# Side-chain swaps in a minibinder against Mycoplasmopsis synoviae TsaB

The surface covered by this binder was mostly helical, with exposed valines and leucines set among threonines, serines and glutamines, and loops contributing further contacts. It belonged to TsaB, the dimerization subunit of the tRNA threonylcarbamoyltransferase complex of Mycoplasmopsis synoviae. The 67-residue minibinder lay against it with two helices.

Target sequence: MNVFLDTTSKDFLLFLFDNNYKVIWKSYYENEVKKVNLIVNEFQKMLQENNLQVSQIQKLYTNVGPGYFTGVRSAIVLLQTLALSLNIDFYITNTFDLLMIQNKTRKTFKVDAQGNKIYFFSKNKFLETSDILKSVTVKYLSKNTKLDFLNYLDMANNLKKYIPSFKKTNPNDVNALYIKDPQIGNKKW

Starting binder: QKNREEFEKEVFKLFKEFARRIAEIFESLESGDDDDDDPFRERRIARRLKKLRDEYVEQIAELKKRF

Computed backbone of the complex, before any changes:
């Protein structure tokens, strides 16, 4: 049995899925603020309702952002800690790799960065650099900015489509994707 | 072994305590306005989280010896 957790947005998502990528149990909460406690409680509920011990989890999958600061870091630290403690395989993806699978024709994506800001992603810049970090900038929200959101229902029903975006990684080496604000970097003195 | 169910229960008991300490770190960040301009904020937060993570990993290693 394998687990996918995404707490990078305003929402909470937890999947339990088999080795054929069929989702067999899910938990979803809209607009959840207290992500840390929710992660632990829903993970335990997932194990109990499916008659699983934590030792039977084979792979942990998560999204390293960019996204909501505490949500991204909560998922990473909690899951990497389980992976290290119990020798569970750890897989990561990022928000924009998921969005590109969700909509293959869009050239830009705009994700809530909180604080009246967005993460602005350019697909053309990504095609040039092959680097997510070089393809994202922080911008301020303007009126009528339309934000993009991950479609968790599509992920639940079509998980196989998204799995190729995940990379197996050493849990010790995983950090949240951090996009520095260029305005602060231009004026040091 | 014969106490595998007890082991799994203790793993989650320790994990809940670890999560409480993680939540406290994030809560303190939201109340600290002076830290928003700190250029080392990301590194400092990462270091605090890593310390707690390593403590939990060690606690689980010790728990495994008892079971």
């Amino acid at each position: 049995m394998n687990v996918f957790l995404d707490t990078t947005s305003k929402d909470f998502l937890l999947f339990l899925f088999d080795n054929n990528y069929k989702v067999i149990w899910k938990s979803y909460y809209e607009n959840e603020v207290k992500k840390v406690n929710l992660i632990v409680n829903e993970f335990q509920k997932m194990l109990q309702e499916n008659n699983l011990q934590v030792s039977q989890i084979q792979k942990l999958y998560t999204n390293v952002g960019p996204g909501y600061f505490t949500g991204v870091r909560s998922a990473i630290v909690l899951l990497q800690t389980l992976a290290l403690s119990l020798n569970i395989d750890f897989y990561i993806t990022n928000t924009f790799d998921l969005l590109m699978i969700q909509n293959k024709t869009r050239k830009t994506f705009k994700v809530d960065a909180q604080g009246n800001k967005i993460y602005f992603f350019s697909k053309n810049k990504f095609l040039e650099t092959s680097d997510i970090l070089k393809s994202v900038t922080v911008k301020y929200l303007s009126k009528n900015t339309k934000l993009d959101f991950l479609n968790y229902l599509d992920m639940a029903n079509n998980l196989k489509k998204y799995i190729p975006s995940f990379k197996k990684t050493n849990p010790n080496d995983v950090n949240a994707l951090y996009i520095k604000d260029p305005q602060i970097g231009n004026k040091k003195w | 072994q014969k106490n595998r169910e007890e082991f799994e229960k203790e793993v989650f008991k320790l994990f809940k305590e670890f999560a409480r300490r993680i939540a406290e770190i994030f809560e303190s960040l939201e109340s600290g306005d002076d830290d928003d301009d700190d250029p080392f904020r990301e590194r400092r937060i990462a270091r605090r989280l890593k310390k707690l993570r390593d403590e939990y990993v060690e606690q689980i290693a010790e728990l495994k010896k008892r079971f």

All structures and binding outcomes here were computed, and none was measured. Each variant was built from and compared with the template, meaning the best design up to that point.

## K16R/E42A

K16R/E42A outperformed the starting design in silico and became the template. On binder helix 1, Arg16 kept lysine's hydrogen bond to target Gln44, added one to Asn41 and leaned on Val40, as its broader guanidinium group might allow. On helix 2, Ala42 gave up a salt bridge to target Arg73 but touched Phe69 as well as Tyr178. Nearby, binder Asp35 paired with target Lys180. Either swap could have supplied the gain.

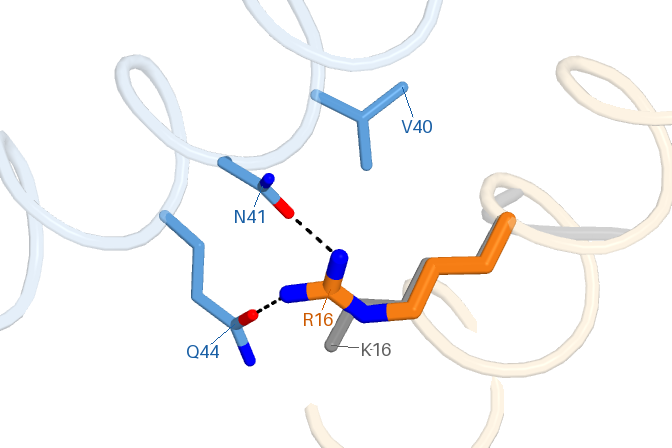
K16R beside target Val40, Asn41 and Gln44, with the old side chain gray, the new one orange and target residues blue. These views use one predicted model apiece and draw its polar contacts as dashes; some don't hold up in repeat predictions, and the text doesn't count them.

## F15M/R53W/Y56L

Predicted affinity was far lower for F15M/R53W/Y56L. Arg53, on binder helix 2, had stretched across target Val77, Gln80, Thr81 and Leu84, hydrogen bonding to Gln80 and Asn172. The rigid tryptophan only rested against Gln80, a plausible source of the damage. Binder Met15 also lost target Thr81, which Leu56 now met, and the whole pose shifted.

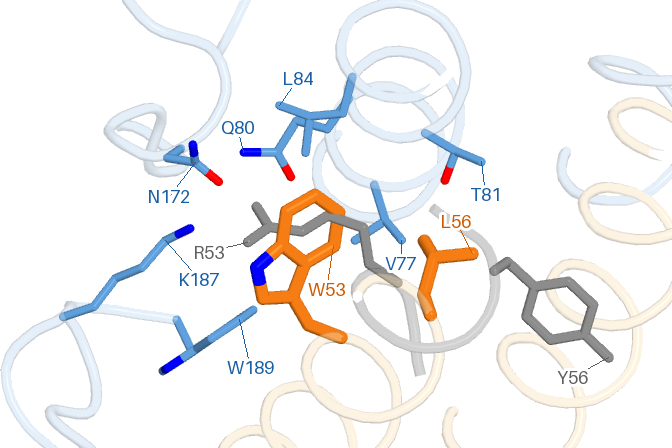
R53W/Y56L with target Val77, Gln80, Thr81, Leu84 and Asn172.

## A19L/D34Y

The A19L/D34Y variant was predicted to bind more weakly than the template. Ala19 on binder helix 1 had only grazed the target, whereas leucine reached its Val40 and Leu78. Tyr34, in the binder's loop, settled against target Phe69. However, binder Phe7 and Phe12 lost target Leu86 and Phe43, respectively, so the added bulk may have disturbed the seating of helix 1.

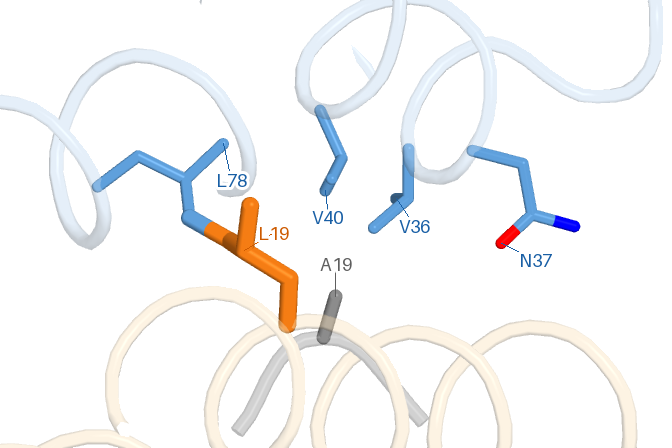
A19L among target Val36, Asn37, Val40 and Leu78.

## F12Y/A19L

F12Y/A19L underperformed in silico. Binder Phe12 had nestled among target Phe43, Gln44 and Leu47, but tyrosine scarcely engaged this largely nonpolar patch, perhaps because its hydroxyl was hard to accommodate. Binder Leu19 again reached target Val40, while Phe15 lost it, which suggested crowding.

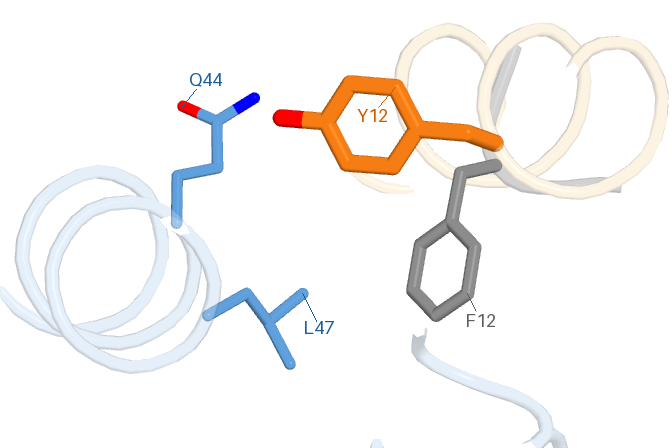
F12Y near target Gln44 and Leu47, with the old binder laid onto the new pose.

## P39A/V57L

With P39A/V57L, predicted affinity was lower. Pro39, early in binder helix 2, had sat against target Tyr178, Asp181 and Pro182, and alanine held none of them. Farther along, binder Leu57 retained target Leu84 and Ser85 but lost Thr81. The pose moved, possibly because the helix was loosened in both places.

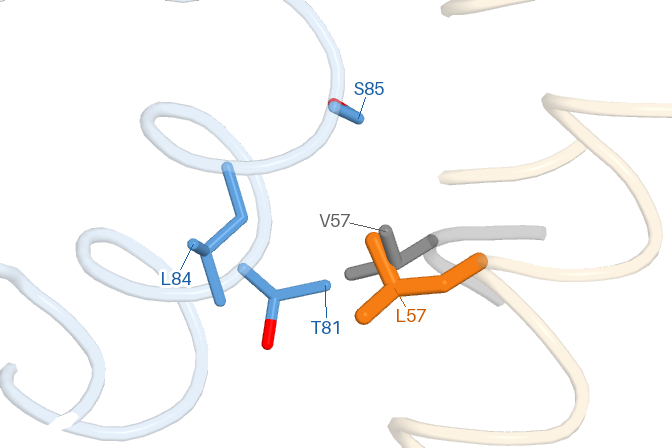
V57L opposite target Thr81, Leu84 and Ser85.

## F18N/I22L/G32Q

Weaker binding was predicted for F18N/I22L/G32Q. Binder Phe18 had covered target Val77, Leu78 and Thr81, whereas the small, polar asparagine offered only a hydrogen bond to Thr81. Binder Leu22 traded target Leu78 for Ser74, and loop position 32 stayed out of contact. The pose shifted, and poorer burial of the nonpolar patch seemed a likely cost.

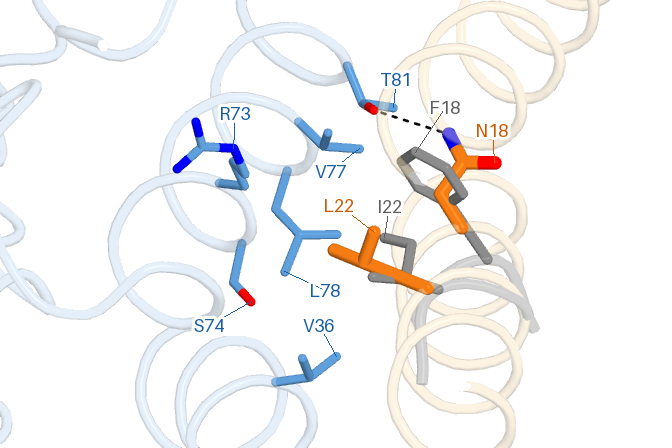
F18N/I22L with target Val36, Ser74, Val77, Leu78 and Thr81.

## R4E/F15L/P39E

R4E/F15L/P39E was predicted to bind more tightly, and all three swaps entered the template. Binder Glu39 stayed against target Tyr178, hydrogen bonded to it through the backbone and formed a salt bridge with Lys180, replacing the one from binder Asp35. Glu4 added a hydrogen bond to target Gln53, which arginine had simply touched. Binder Leu15 kept target Val40 but relinquished Leu78, Thr81 and Leu82. The new polar contacts may have outweighed that loss, although no swap was tested alone.

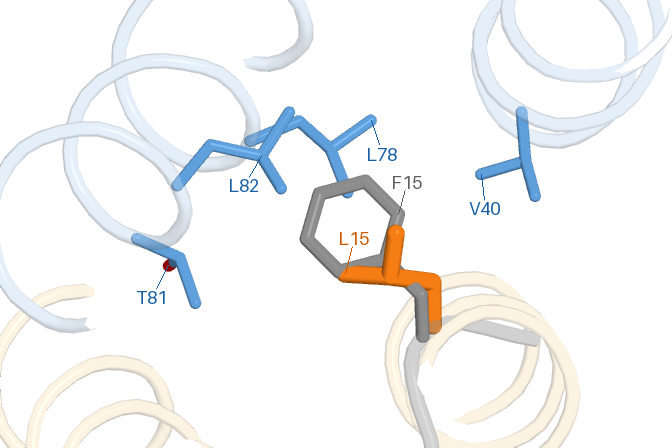
F15L with target Val40, Leu78, Thr81 and Leu82.

## R16K/F18M/D38E

R16K/F18M/D38E left predicted affinity about the same, so the template stood. Binder Met18 covered target Val77, Leu78 and Thr81 as phenylalanine had, suggesting that an aromatic ring was dispensable. Lys16 lost the hydrogen bond to target Asn41. Binder Glu38 gained a salt bridge to target Lys117 but approached the like-charged Asp181, and those effects may have cancelled.

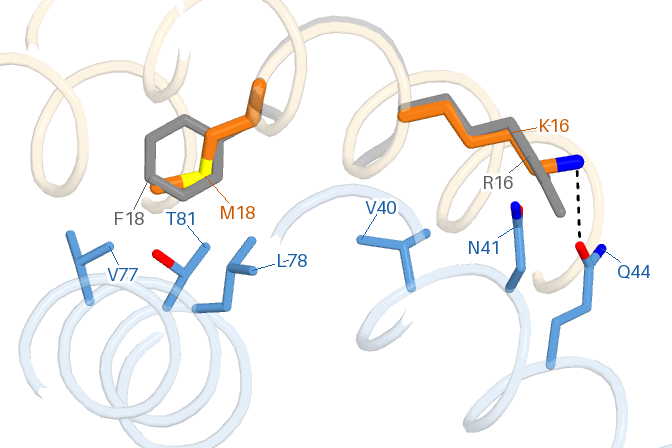
R16K/F18M facing target Val40, Asn41, Gln44, Val77, Leu78 and Thr81.

## R16Y/I45L/I60E

In silico, R16Y/I45L/I60E underperformed by a wide margin. Binder Tyr16 preserved the hydrogen bonds to target Asn41 and Gln44, so helix 2 looked the likelier culprit. There, Leu45 lost target Phe69, while Glu60 hydrogen bonded to target Ser85 but left Leu86. Stripping water from a carboxylate where isoleucine had sat could have been expensive.

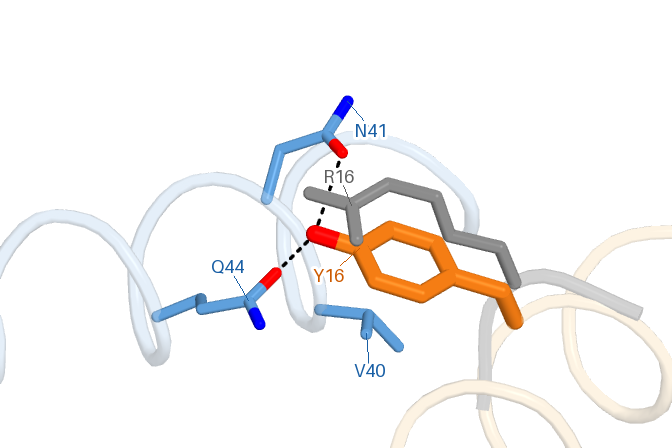
R16Y beside target Val40, Asn41 and Gln44.

## F18W/Y56F

The F18W/Y56F pair was predicted to bind much more weakly. The local contacts did not explain it, since binder Trp18 retained target Val77, Leu78 and Thr81, and Phe56 engaged Thr81 more fully than tyrosine had. Binder Arg53, however, lost its contact with target Val77 and its hydrogen bond to Gln80. The larger indole may have displaced its neighbors, though a cost from Y56F remained possible.

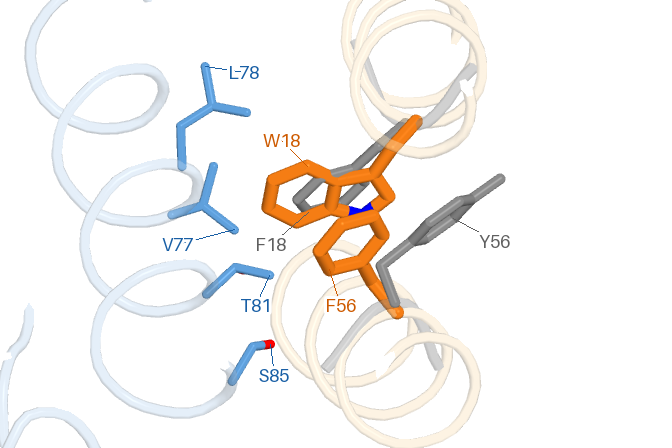
F18W/Y56F against target Val77, Leu78, Thr81 and Ser85.

## E4Q/R16K

E4Q/R16K roughly matched the template in silico and was not kept. Binder Gln4 still touched target Gln53 without hydrogen bonding, and Lys16 held target Gln44 but not Asn41. Neither missing bond appeared essential, perhaps because water could satisfy the same groups.

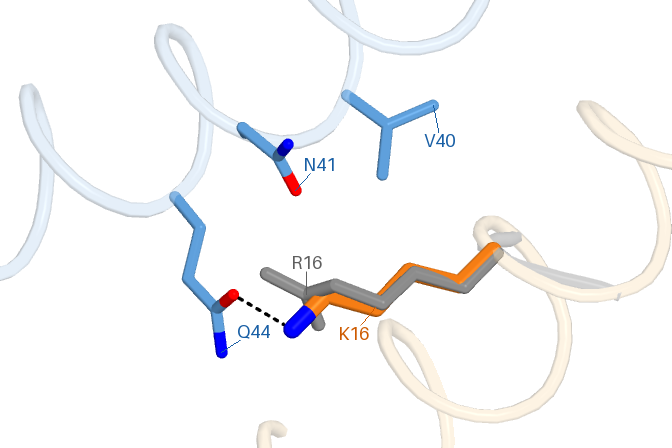
R16K near target Val40, Asn41 and Gln44.

## F26G/R53K

Predicted affinity fell with F26G/R53K. Glycine removed the binder ring that had lain against target Val36, Thr70 and Arg73, and it also tends to destabilize helices. Binder Lys53 preserved the charge and the bond to target Asn172, but lost Val77, Thr81 and the Gln80 hydrogen bond. Both swaps could have contributed.

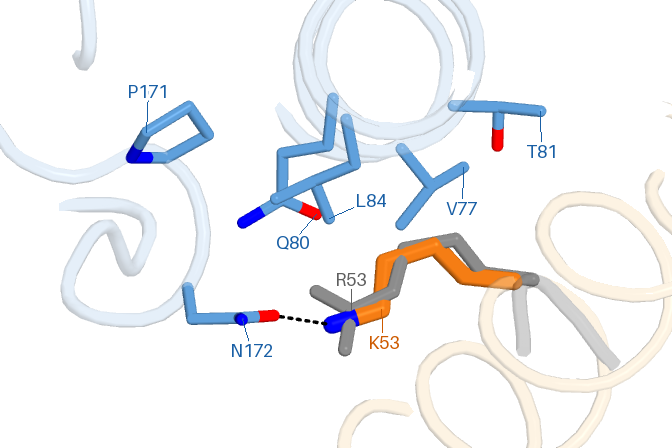
R53K with target Val77, Gln80, Thr81, Leu84 and Asn172.

## E4Q/F18R/A61M

E4Q/F18R/A61M gave a far lower predicted affinity. Binder Arg18 hydrogen bonded to target Thr81 and the Val77 backbone but abandoned Leu78, while Met61 made firmer contact with target Ser85. Because E4Q had been tolerated earlier, a charge on the nonpolar patch was the most plausible cause, though A61M could not be excluded.

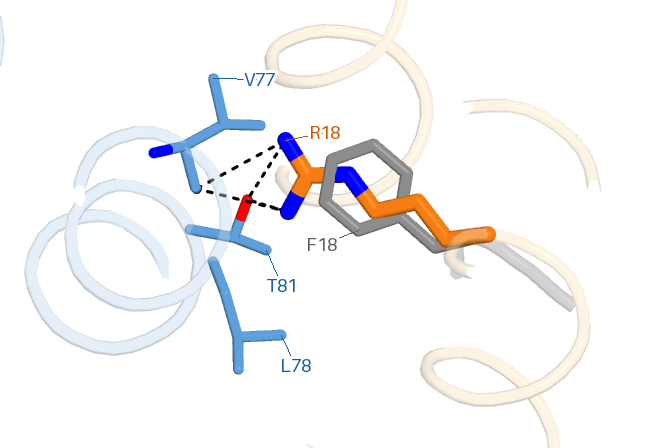
F18R at target Val77, Leu78 and Thr81.

## L29Y/D38L/A42Y

Little changed in predicted affinity with L29Y/D38L/A42Y, and the template was retained. Binder Tyr42 touched target Phe69 and Tyr178, just as alanine had, so the position apparently had room to spare. Tyr29 lost target Phe69, which binder Phe26 picked up, and Leu38 gave up only a glancing contact with target Tyr178.

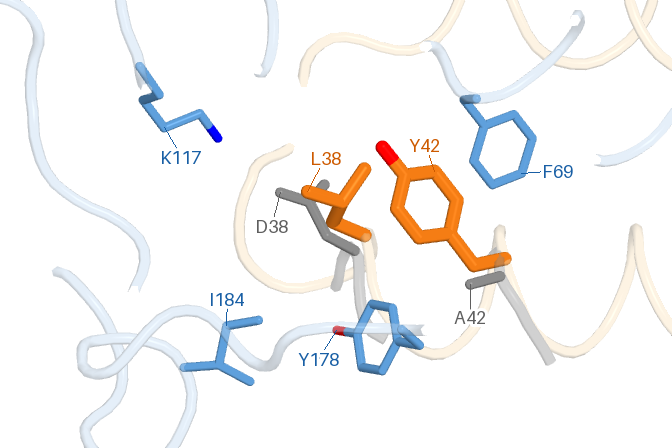
D38L/A42Y with target Phe69, Lys117, Tyr178 and Ile184.

## F7M/F18H/R53S

The F7M/F18H/R53S variant underperformed the template in silico. Binder Met7 lost target Leu86, and His18 lost target Val77 while hydrogen bonding to Thr81. Binder Ser53 also bonded to Thr81 but was too short to reach target Gln80, Leu84 or Asn172. The new bonds apparently did not repay the lost coverage.

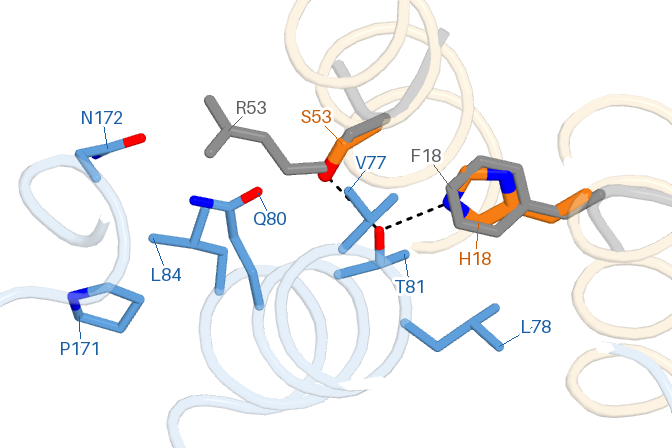
F18H/R53S with target Val77, Leu78, Gln80, Thr81, Leu84 and Asn172.

## R16K/F18L/Q59K

R16K/F18L/Q59K was predicted to bind about as tightly as the template and did not replace it. Binder Leu18 missed target Val77 but kept nonpolar contact with Leu78 and Thr81, which seemed sufficient. Lys16 again bonded to target Gln44, and binder position 59 made no lasting contact before or after.

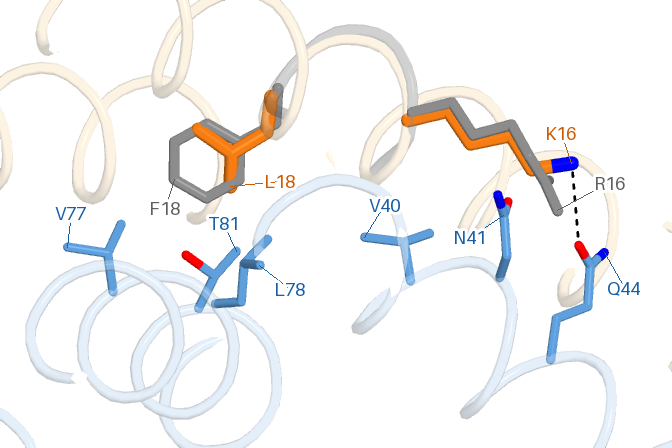
R16K/F18L facing target Val40, Asn41, Gln44, Val77, Leu78 and Thr81.

## E8D/L15V/L29F

E8D/L15V/L29F was about level with the template in silico and was set aside. Although shorter than glutamate, binder Asp8 kept the hydrogen bond to the backbone of target Val54, and Val15 still reached target Val40. Binder Phe29 lost target Phe69, with binder Phe26 again taking up that contact.

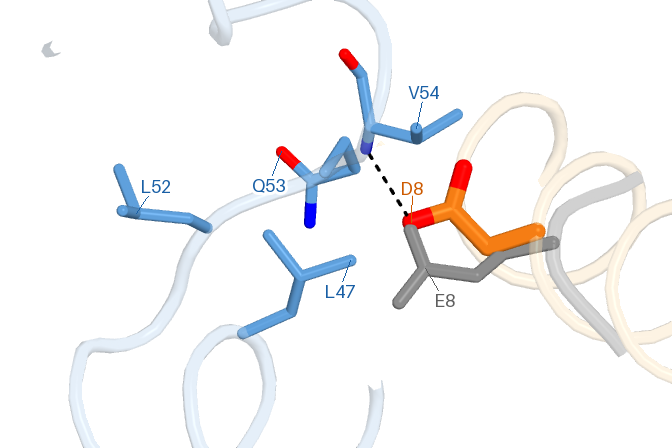
E8D beside target Leu47, Leu52, Gln53 and Val54.

## The resulting design: R4E/F15L/K16R/P39E/E42A

The best design combined K16R/E42A with R4E/F15L/P39E. It outperformed the starting binder in silico, and its interface was predicted with confidence.

Final binder: QKNEEEFEKEVFKLLREFARRIAEIFESLESGDDDDDDEFRARRIARRLKKLRDEYVEQIAELKKRF

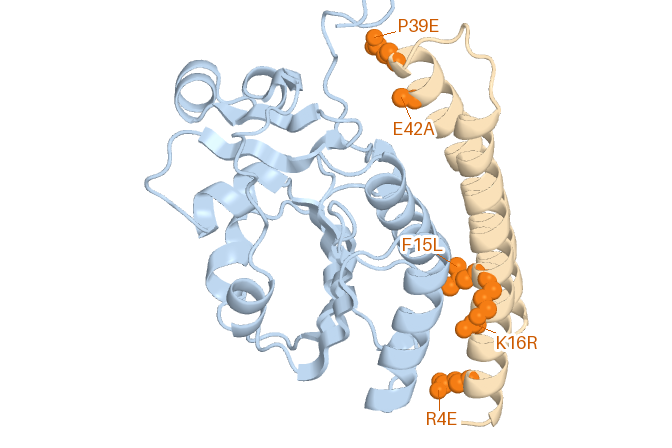
The final complex, with the target pale blue, the binder pale orange and side chains that differ from the start as orange spheres.

## What this surface wanted from a binder

The predictions favored a nonpolar face on binder helix 1, with Phe12, Phe18, Ile22 and Phe26 spanning the target from Phe43 and Leu47 across Val77 and Leu78 to Val36. Every variant combined swaps, so preferences at single positions remained inferences. The clearest was at binder position 18, where variants with methionine or leucine held level with phenylalanine, while those with asparagine, histidine, arginine or the bulkier tryptophan fell behind. Leucine or valine sufficed at position 15, and both variants that enlarged Ala19 underperformed in silico.

On helix 2, the predictions favored Arg53, whose long side chain lay across the target and bonded to its Gln80 and Asn172. They also favored keeping the branched, nonpolar Ile45 against target Phe69, and binder Val57 and Ile60 around target Ser85. Binder Glu39, beside target Tyr178 and Lys180, accompanied a gain. Binder position 16 accepted arginine or lysine, and positions 4, 29, 38 and 42 were comparatively permissive.

The changes to avoid, on these predictions, were polarity or excess bulk on the nonpolar face, removal of the binder's Phe26 ring, and replacement of its Arg53. Binder Tyr56 also deserved caution, since both variants that changed it were predicted to bind far more weakly.